Side-chain changes in an antibody Fv against nucleoside 2-deoxyribosyltransferase

The target, nucleoside 2-deoxyribosyltransferase, has the sequence: MKIFKIYVCSPYSVFKDDKKKAREVAIKALAEANEYFNGDEKYELFSPVLNNSAYRNLSYPEVMAICLKQLDSCGAIFVPSEKTCDPDITQNSKGILMEMNHALINGYAIYDPGALFGAIEI

The starting antibody Fv has the heavy and light chains: VH: EVQLVQSGAEVKKPGSSVKVSCKASGGYIETLVLSWVRQAPGQGLEWMGAIVLFYSDTNYAQKFQGRVTITADESTSTAYMELSSLRSEDTAVYYCARLFLRTGAMDYWGQGTLVTVSS VL: NFMLTQPHSVSESPGKTVTISCTRSSGDIWSNPRQWYQQRPGSAPTTVIYENSKRPSGVPDRFSGSIDSSSNSASLTISGLKTEDEADYYCQSNDKEEKQRVFGGGTKLTVL

Predicted starting complex, target first:
Amino acid sequence: MKIFKIYVCSPYSVFKDDKKKAREVAIKALAEANEYFNGDEKYELFSPVLNNSAYRNLSYPEVMAICLKQLDSCGAIFVPSEKTCDPDITQNSKGILMEMNHALINGYAIYDPGALFGAIEI
Amino acid sequence: EVQLVQSGAEVKKPGSSVKVSCKASGGYIETLVLSWVRQAPGQGLEWMGAIVLFYSDTNYAQKFQGRVTITADESTSTAYMELSSLRSEDTAVYYCARLFLRTGAMDYWGQGTLVTVSS
Amino acid sequence: NFMLTQPHSVSESPGKTVTISCTRSSGDIWSNPRQWYQQRPGSAPTTVIYENSKRPSGVPDRFSGSIDSSSNSASLTISGLKTEDEADYYCQSNDKEEKQRVFGGGTKLTVL
């Protein structure tokens, strides 16, 4: 069975003084993505926030470089909606914007059910 | 509303280079990603590459790797596509188009720039 | 790399329905969304379908898109054909492994 990896982003730096909150939001983002894909087992969901939380000695740019390589291995990104957290927090997350631009320039699949980065209408 | 306005038509000799501009108005600079697509007379669309204007991060089509250079001036919201070592088969209309952040679709297109390569 | 193959031309009478196919040569068609572009003579392309089946604002609902995994193809269906629908139609998708955007060869729709 072919497995498709989905990079599930969530806000991190806004919660830098509350890592428990960042992890809670990342868990909610995974739950939202799972519901969006109807729990279909051909999709493997990946949270960079949960996976990379142990990198205590790396700078933000170093962690972001790791995250972007992980996004490359997925080839698809999911942006959580207001179901996960305040959309203003998500829309203004520098890390999520970097991940979205990276996905876009490389032609990866983008799932943005809340249309948070699609404010410019077609 | 995003609008893309391109530079005017050009006539070039084989072996030379051409640089086409695409000025964007509207939209948010940090999410502005422009793609270049060409169309030879009577032929289909062919993707050339793309750039994230704010960061000048680029991705080039394999066919044009080494001949195409895409640059940006974020202060003027303008992208440039330079194609070098021109040949007669490079005669085409060159379009810029915005990649819609949510889907990666090309939702706004420039008017096109005709580049004619003749000896 | 993969190719997207379209019929070179299709024709049909006003009021009828036409379907334009787009077949992916390798890899699964559903792994990256399909876009469809309309190009009228002398004009830049415009988007008529994105994300396989969604219509941008202003595109009439007689335009529809679908995916068929068994044939590894996408389809653009135009019902209630009008003479203004006469155009070239391109399917497009991305090769995420090679980081390339791929267009189909295009289909000339003639409305007679």

The site centers on a target helix bearing Met100, Asn101, Leu104 and Ile105, which the heavy chain loops cover. Heavy CDR3 also reaches the target's C-terminal end, while light CDR3 lies near target Gly107. Numbering is sequential along each chain, and antibody residues are always marked heavy or light. All structures and binding changes here are computed predictions, not laboratory measurements. Each mutant is compared with the parent sequence, the best design so far.

The first mutant changes heavy tyrosine 28 to phenylalanine and light serine 31 to glycine, and is predicted to leave binding about the same. Neither ring at heavy 28 holds a steady contact. Light Ser31 rests against target Phe4, whereas glycine only grazes target Ala109, suggesting that the serine contact is dispensable. The parent sequence stays.

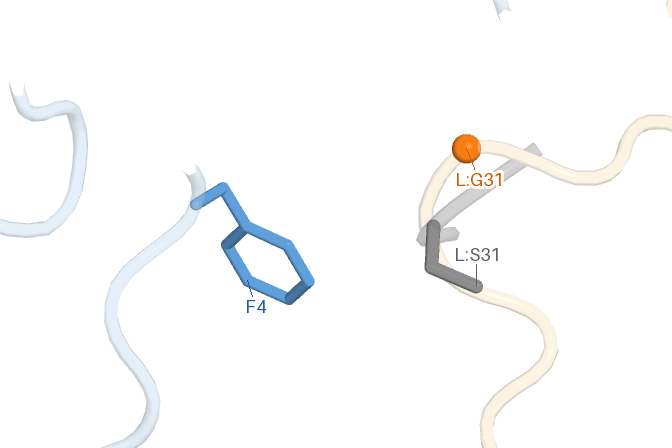
Light serine 31 (gray) to glycine (orange), with target Phe4 (blue). Here and below, any dashes link polar atoms that lie close in one sampled model; some don't hold up in repeat predictions, and the text doesn't count them.

Changing light lysine 96 to serine and light lysine 99 to arginine is predicted to strengthen binding. Light Lys96 lies against target Gly75; serine instead hydrogen bonds to the backbone of target Gly107 and touches Tyr108. Light Arg99 keeps the contact with target Asn106 and also reaches Tyr108. Nearby, light Glu97 gains a salt bridge to target Lys2. A short hydroxyl and a broad guanidinium group seem to fit this target loop, although their contributions cannot be separated. Both changes enter the parent sequence.

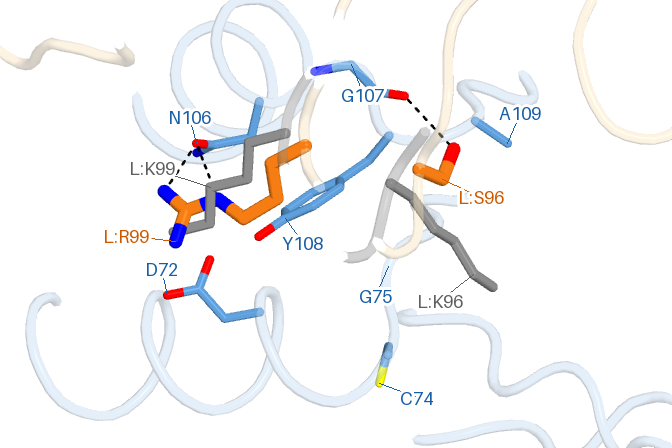
Light lysine 96 to serine and lysine 99 to arginine, with target Asp72, Gly75, Asn106, Gly107 and Tyr108.

Heavy asparagine 59 to phenylalanine, with heavy arginine 102 to histidine, is predicted to weaken binding. Phenylalanine still touches target Ile105 but cannot make the amide's hydrogen bond to its backbone. Histidine retains contacts with target Asp112 and Gly118 and adds a hydrogen bond to Asp112. The lost backbone bond is a plausible cost, though the histidine may share the blame. Neither change is kept.

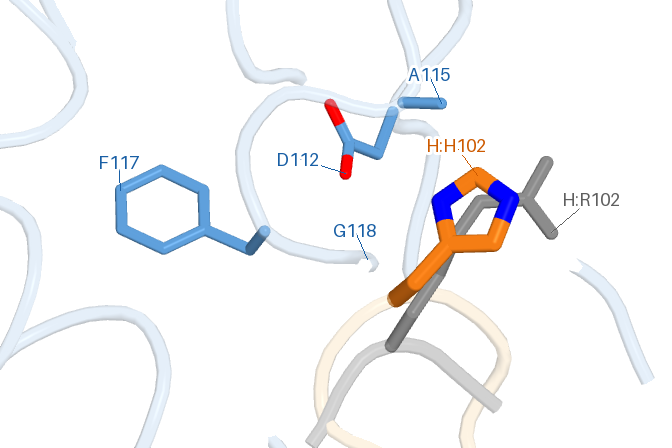
Heavy arginine 102 to histidine, with target Asp112, Ala115, Phe117 and Gly118.

With heavy glutamate 30 to tyrosine and heavy aspartate 57 to alanine, predicted binding is essentially unchanged. Heavy 30 bonds to target Asn101 through its own backbone, so that bond survives. Alanine gives up the aspartate's hydrogen bond to target His102 and most of its contact with Ile105. New packing around target Ile120 may compensate. The parent sequence stands.

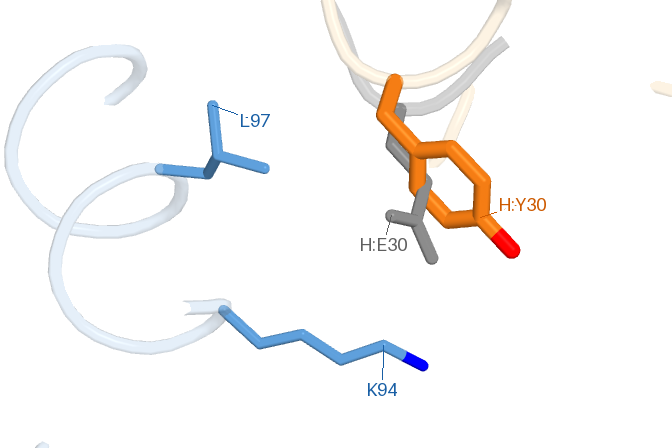
Heavy glutamate 30 to tyrosine, with target Lys94 and Leu97.

The next mutant, heavy tyrosine 28 to asparagine and heavy phenylalanine 100 to serine, is predicted to strengthen binding. Where the tyrosine only brushes target Ile122, asparagine hydrogen bonds to the backbone of target Ile120 and lies against Glu121. Serine replaces the ring's packing against target Gly118 and Glu121 with a hydrogen bond to Glu121, which also gains a bond from the backbone of heavy Leu101. Small polar groups appear to suit this glutamate and the backbone beside it. Both changes are carried forward.

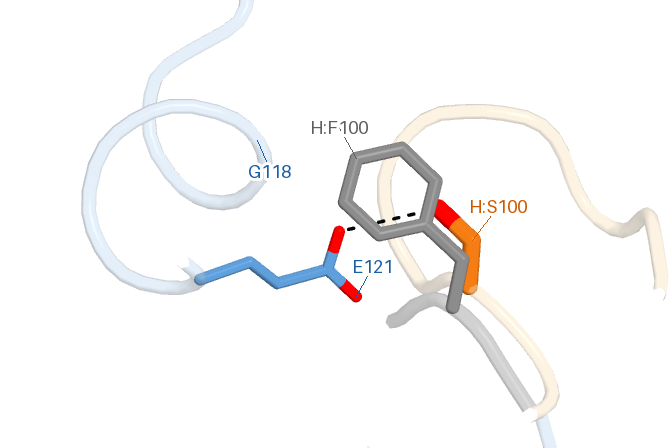
Heavy phenylalanine 100 to serine, with target Gly118 and Glu121.

Changing heavy serine 100 to tyrosine and light aspartate 28 to tyrosine is predicted to weaken binding. Heavy Tyr100 bonds to the backbone of target Gly118 but loses the serine's bond to Glu121, while light Tyr28 settles against target Phe4. Heavy Asn28 loses its bond to target Ile120, and heavy Glu30 loses a salt bridge that it makes to target Lys94 in the parent sequence. A ring at heavy 100 may displace the neighboring loop. The mutant is set aside.

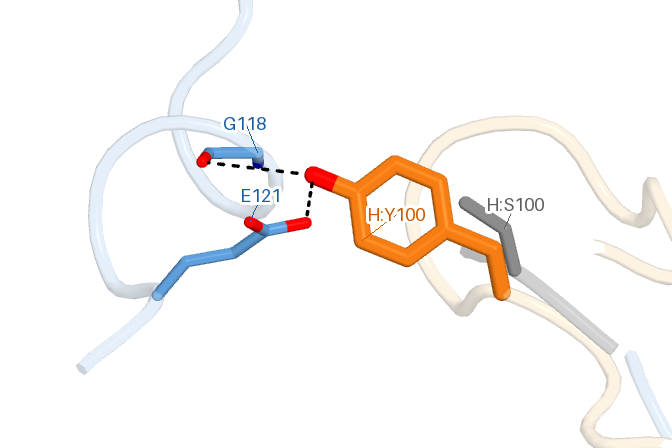
Heavy serine 100 to tyrosine, with target Gly118 and Glu121.

Heavy alanine 50 to tryptophan, together with heavy leucine 101 to histidine, is predicted to weaken binding greatly. In the parent sequence, the alanine sits against target Ile105 and the leucine against target Met100 and Leu104. The mutant cannot be placed reliably on the target, so its contacts are unknown. Crowding by tryptophan and the polarity of histidine on a nonpolar patch are both possible causes. Both changes are dropped.

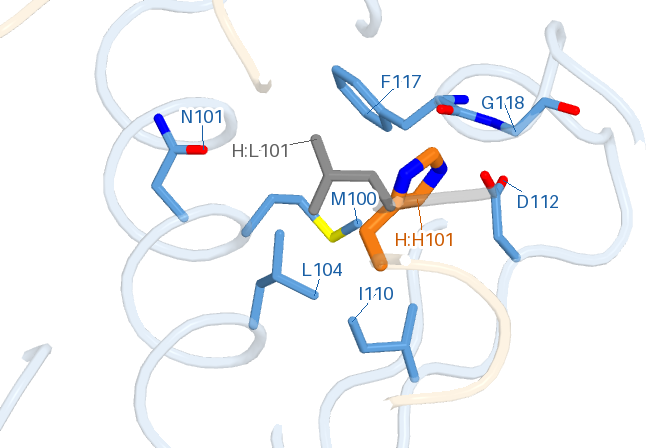
Heavy leucine 101 to histidine, with target Met100, Leu104, Ile110 and Phe117.

A mutant carrying heavy tyrosine 55 to aspartate and light tryptophan 30 to threonine is predicted to strengthen binding. The aspartate keeps little of the tyrosine's contact with target Met98, and at this stage neither residue at light 30 touches the target steadily. Elsewhere, heavy Val33 gains contact with target Asn101, and heavy Leu101 with target Glu121. The changed residues' own contacts do not explain the result. This mutant becomes the parent sequence.

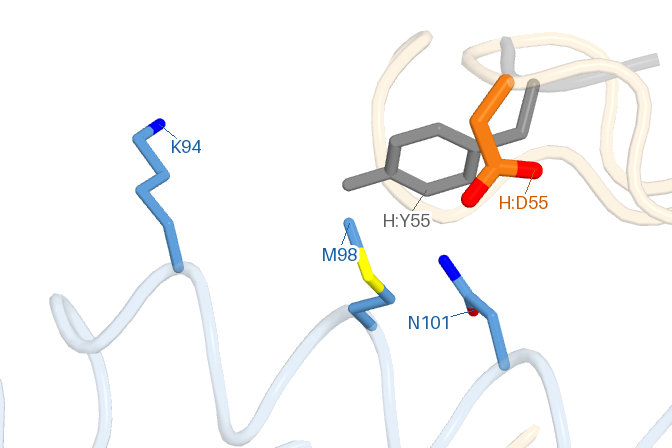
Heavy tyrosine 55 to aspartate, with target Lys94, Met98 and Asn101.

Changing heavy aspartate 55 to glycine and heavy leucine 101 to glutamate is predicted to weaken binding sharply. Glycine removes only a glancing contact with target Met98. Glutamate touches target Leu104 and Phe117 but loses the leucine's contact with Met100, as well as its packing and backbone bond to Glu121. Placing a carboxylate among nonpolar side chains is costly because it must shed water, and this is the likelier cause. The parent sequence is retained.

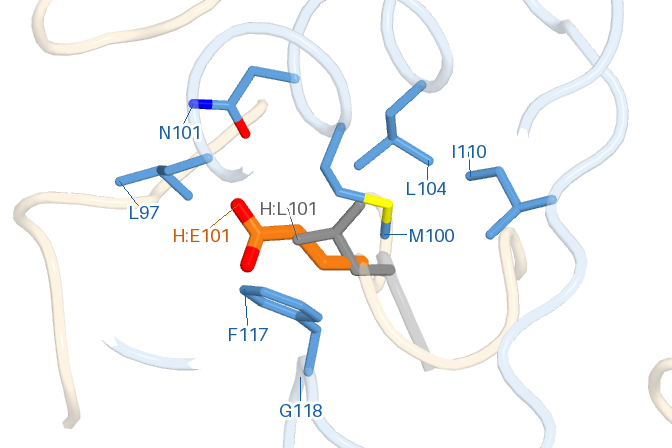
Heavy leucine 101 to glutamate, with target Met100, Leu104, Ile110 and Phe117.

Heavy leucine 101 to tryptophan, paired with light arginine 99 to tyrosine, is predicted to weaken binding by a wide margin. Tryptophan keeps the leucine's contacts, reaches target Phe117 and hydrogen bonds to target Asn101. Light Arg99, however, by now forms a salt bridge to target Asp72 and a hydrogen bond to Tyr108, and tyrosine makes neither. The bridge from heavy Glu30 to target Lys94 also disappears. Lost charge pairing, strain from the larger ring, or both may outweigh the added contacts. Neither change is adopted.

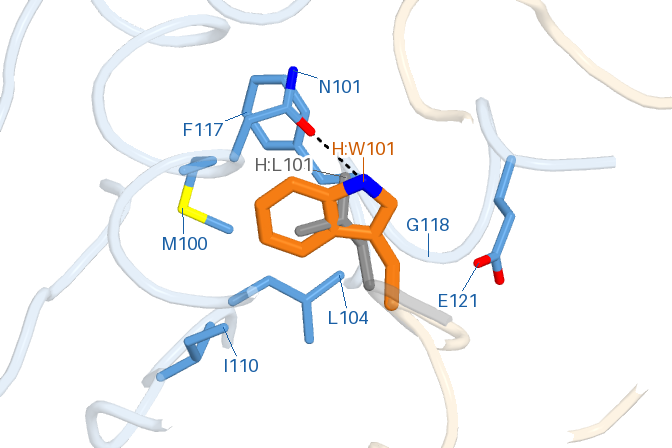
Heavy leucine 101 to tryptophan, with target Met100, Asn101, Leu104, Phe117 and Glu121.

The combination of heavy threonine 31 to tyrosine and heavy aspartate 57 to asparagine is predicted to weaken binding. Tyrosine keeps the threonine's contacts with target Ile120 and Glu121 and extends to Leu97 and Phe117, but heavy Asn28 loses its bond to target Ile120. Heavy Asn57 preserves the hydrogen bond to target His102 while losing contact with Ile105. The ring may gain surface at its neighbors' expense. The parent sequence stays.

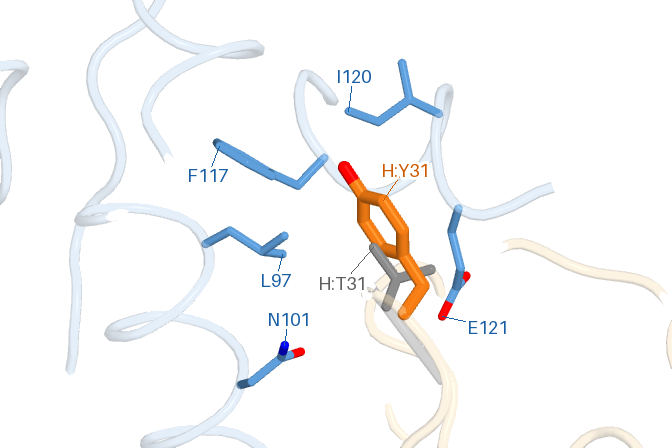
Heavy threonine 31 to tyrosine, with target Leu97, Phe117, Ile120 and Glu121.

Changing heavy glutamate 30 to glutamine and heavy alanine 50 to isoleucine is predicted to weaken binding. Glutamine retains the contacts with target Leu97 and Asn101 but, being neutral, cannot form the salt bridge to Lys94. Isoleucine touches target Ile105 as alanine does, while heavy Val33 loses contact with target Asn101 and Ile105. Either the missing charge or crowding could be responsible, and the mutant is discarded.

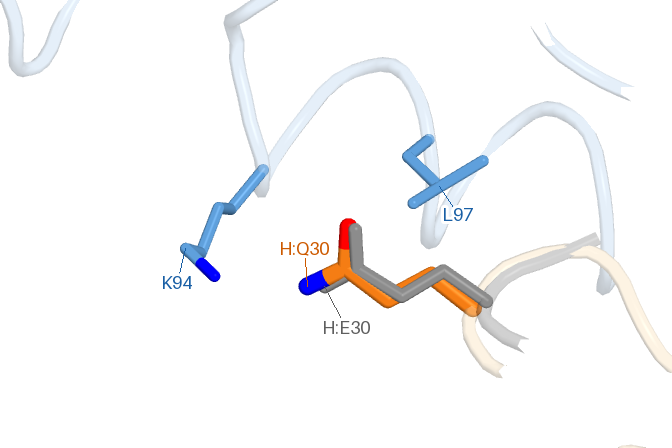
Heavy glutamate 30 to glutamine, with target Lys94 and Leu97.

Heavy asparagine 28 to lysine, with heavy threonine 31 to leucine, leaves predicted binding about level. Leucine covers target Ile120 and Glu121 much as threonine does. Lysine loses the asparagine's hydrogen bonds to the backbone of both residues, and the salt bridge to target Lys94 also goes. The contacts do not explain this tolerance, which cautions against treating those bonds as essential. The parent sequence is unchanged.

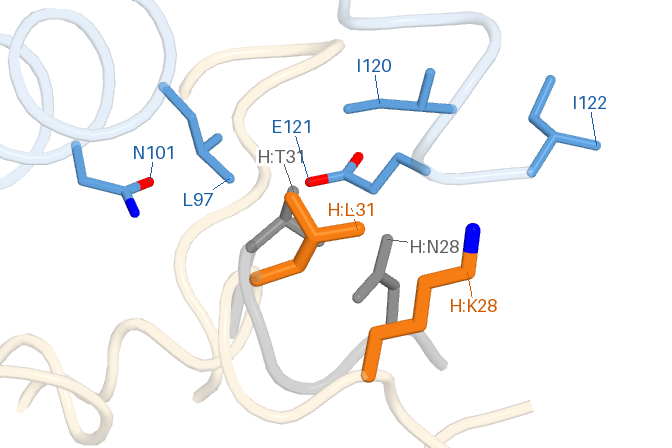
Heavy asparagine 28 to lysine and threonine 31 to leucine, with target Leu97, Ile120, Glu121 and Ile122.

A mutant with heavy asparagine 28 to histidine and heavy leucine 101 to glutamate is predicted to weaken binding severely. Histidine merely skims target Ile120, and glutamate retains only the contact with target Leu104. A similar loss at heavy 28 is tolerated in the lysine mutant, whereas both mutants with heavy Glu101 fare very poorly, so the glutamate is the probable cause. Neither change is kept.

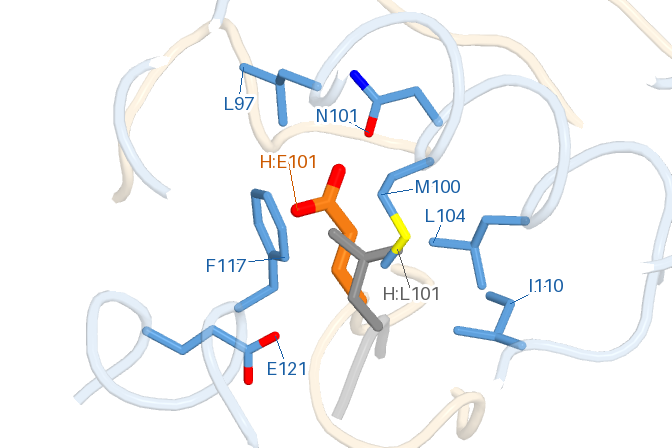
Heavy leucine 101 to glutamate, with target Met100, Leu104, Phe117 and Glu121.

The best design carries heavy Asn28, Asp55 and Ser100 with light Thr30, Ser96 and Arg99. Its interface is modelled with confidence, and it is predicted to bind far more strongly than the starting Fv.

Its sequence is: VH: EVQLVQSGAEVKKPGSSVKVSCKASGGNIETLVLSWVRQAPGQGLEWMGAIVLFDSDTNYAQKFQGRVTITADESTSTAYMELSSLRSEDTAVYYCARLSLRTGAMDYWGQGTLVTVSS VL: NFMLTQPHSVSESPGKTVTISCTRSSGDITSNPRQWYQQRPGSAPTTVIYENSKRPSGVPDRFSGSIDSSSNSASLTISGLKTEDEADYYCQSNDSEERQRVFGGGTKLTVL

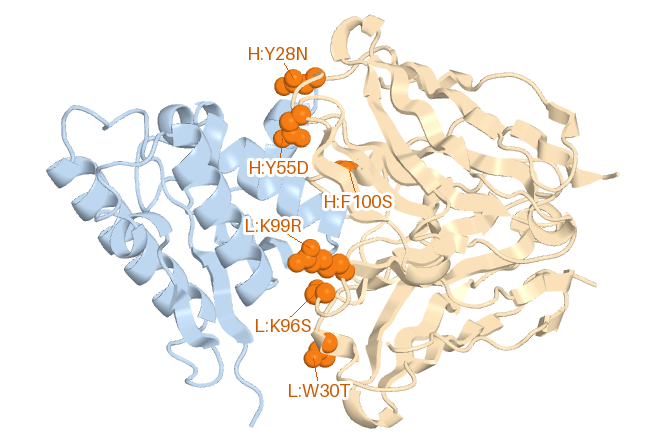
The final complex, with the target pale blue, the antibody pale orange and side chains that differ from the start as orange spheres.

The predictions favor a binder that covers target Met100, Leu104 and Ile105 with modest aliphatic side chains: leucine at heavy 101, supported by heavy Val33, Ala50, Val52 and Leu99. Around this core they favor small hydrogen bonding residues, with heavy Ser100 at target Glu121, and heavy Asn59 and light Ser96 at the backbones of target Ile105 and Gly107. Heavy Asn28 suits the target's C-terminal backbone but appears replaceable. At the rim, complementary charges pair light Arg99 with target Asp72, light Glu97 with target Lys2, and heavy Glu30 with target Lys94.

Since the changes come in pairs, each preference is an inference. The clearest thing to avoid is a charged or polar side chain at heavy 101. The predictions also discourage added bulk at heavy 50 and aromatic rings in place of the polar residues at heavy 31, 59 and 100 or light 99, even where a ring touches more of the target.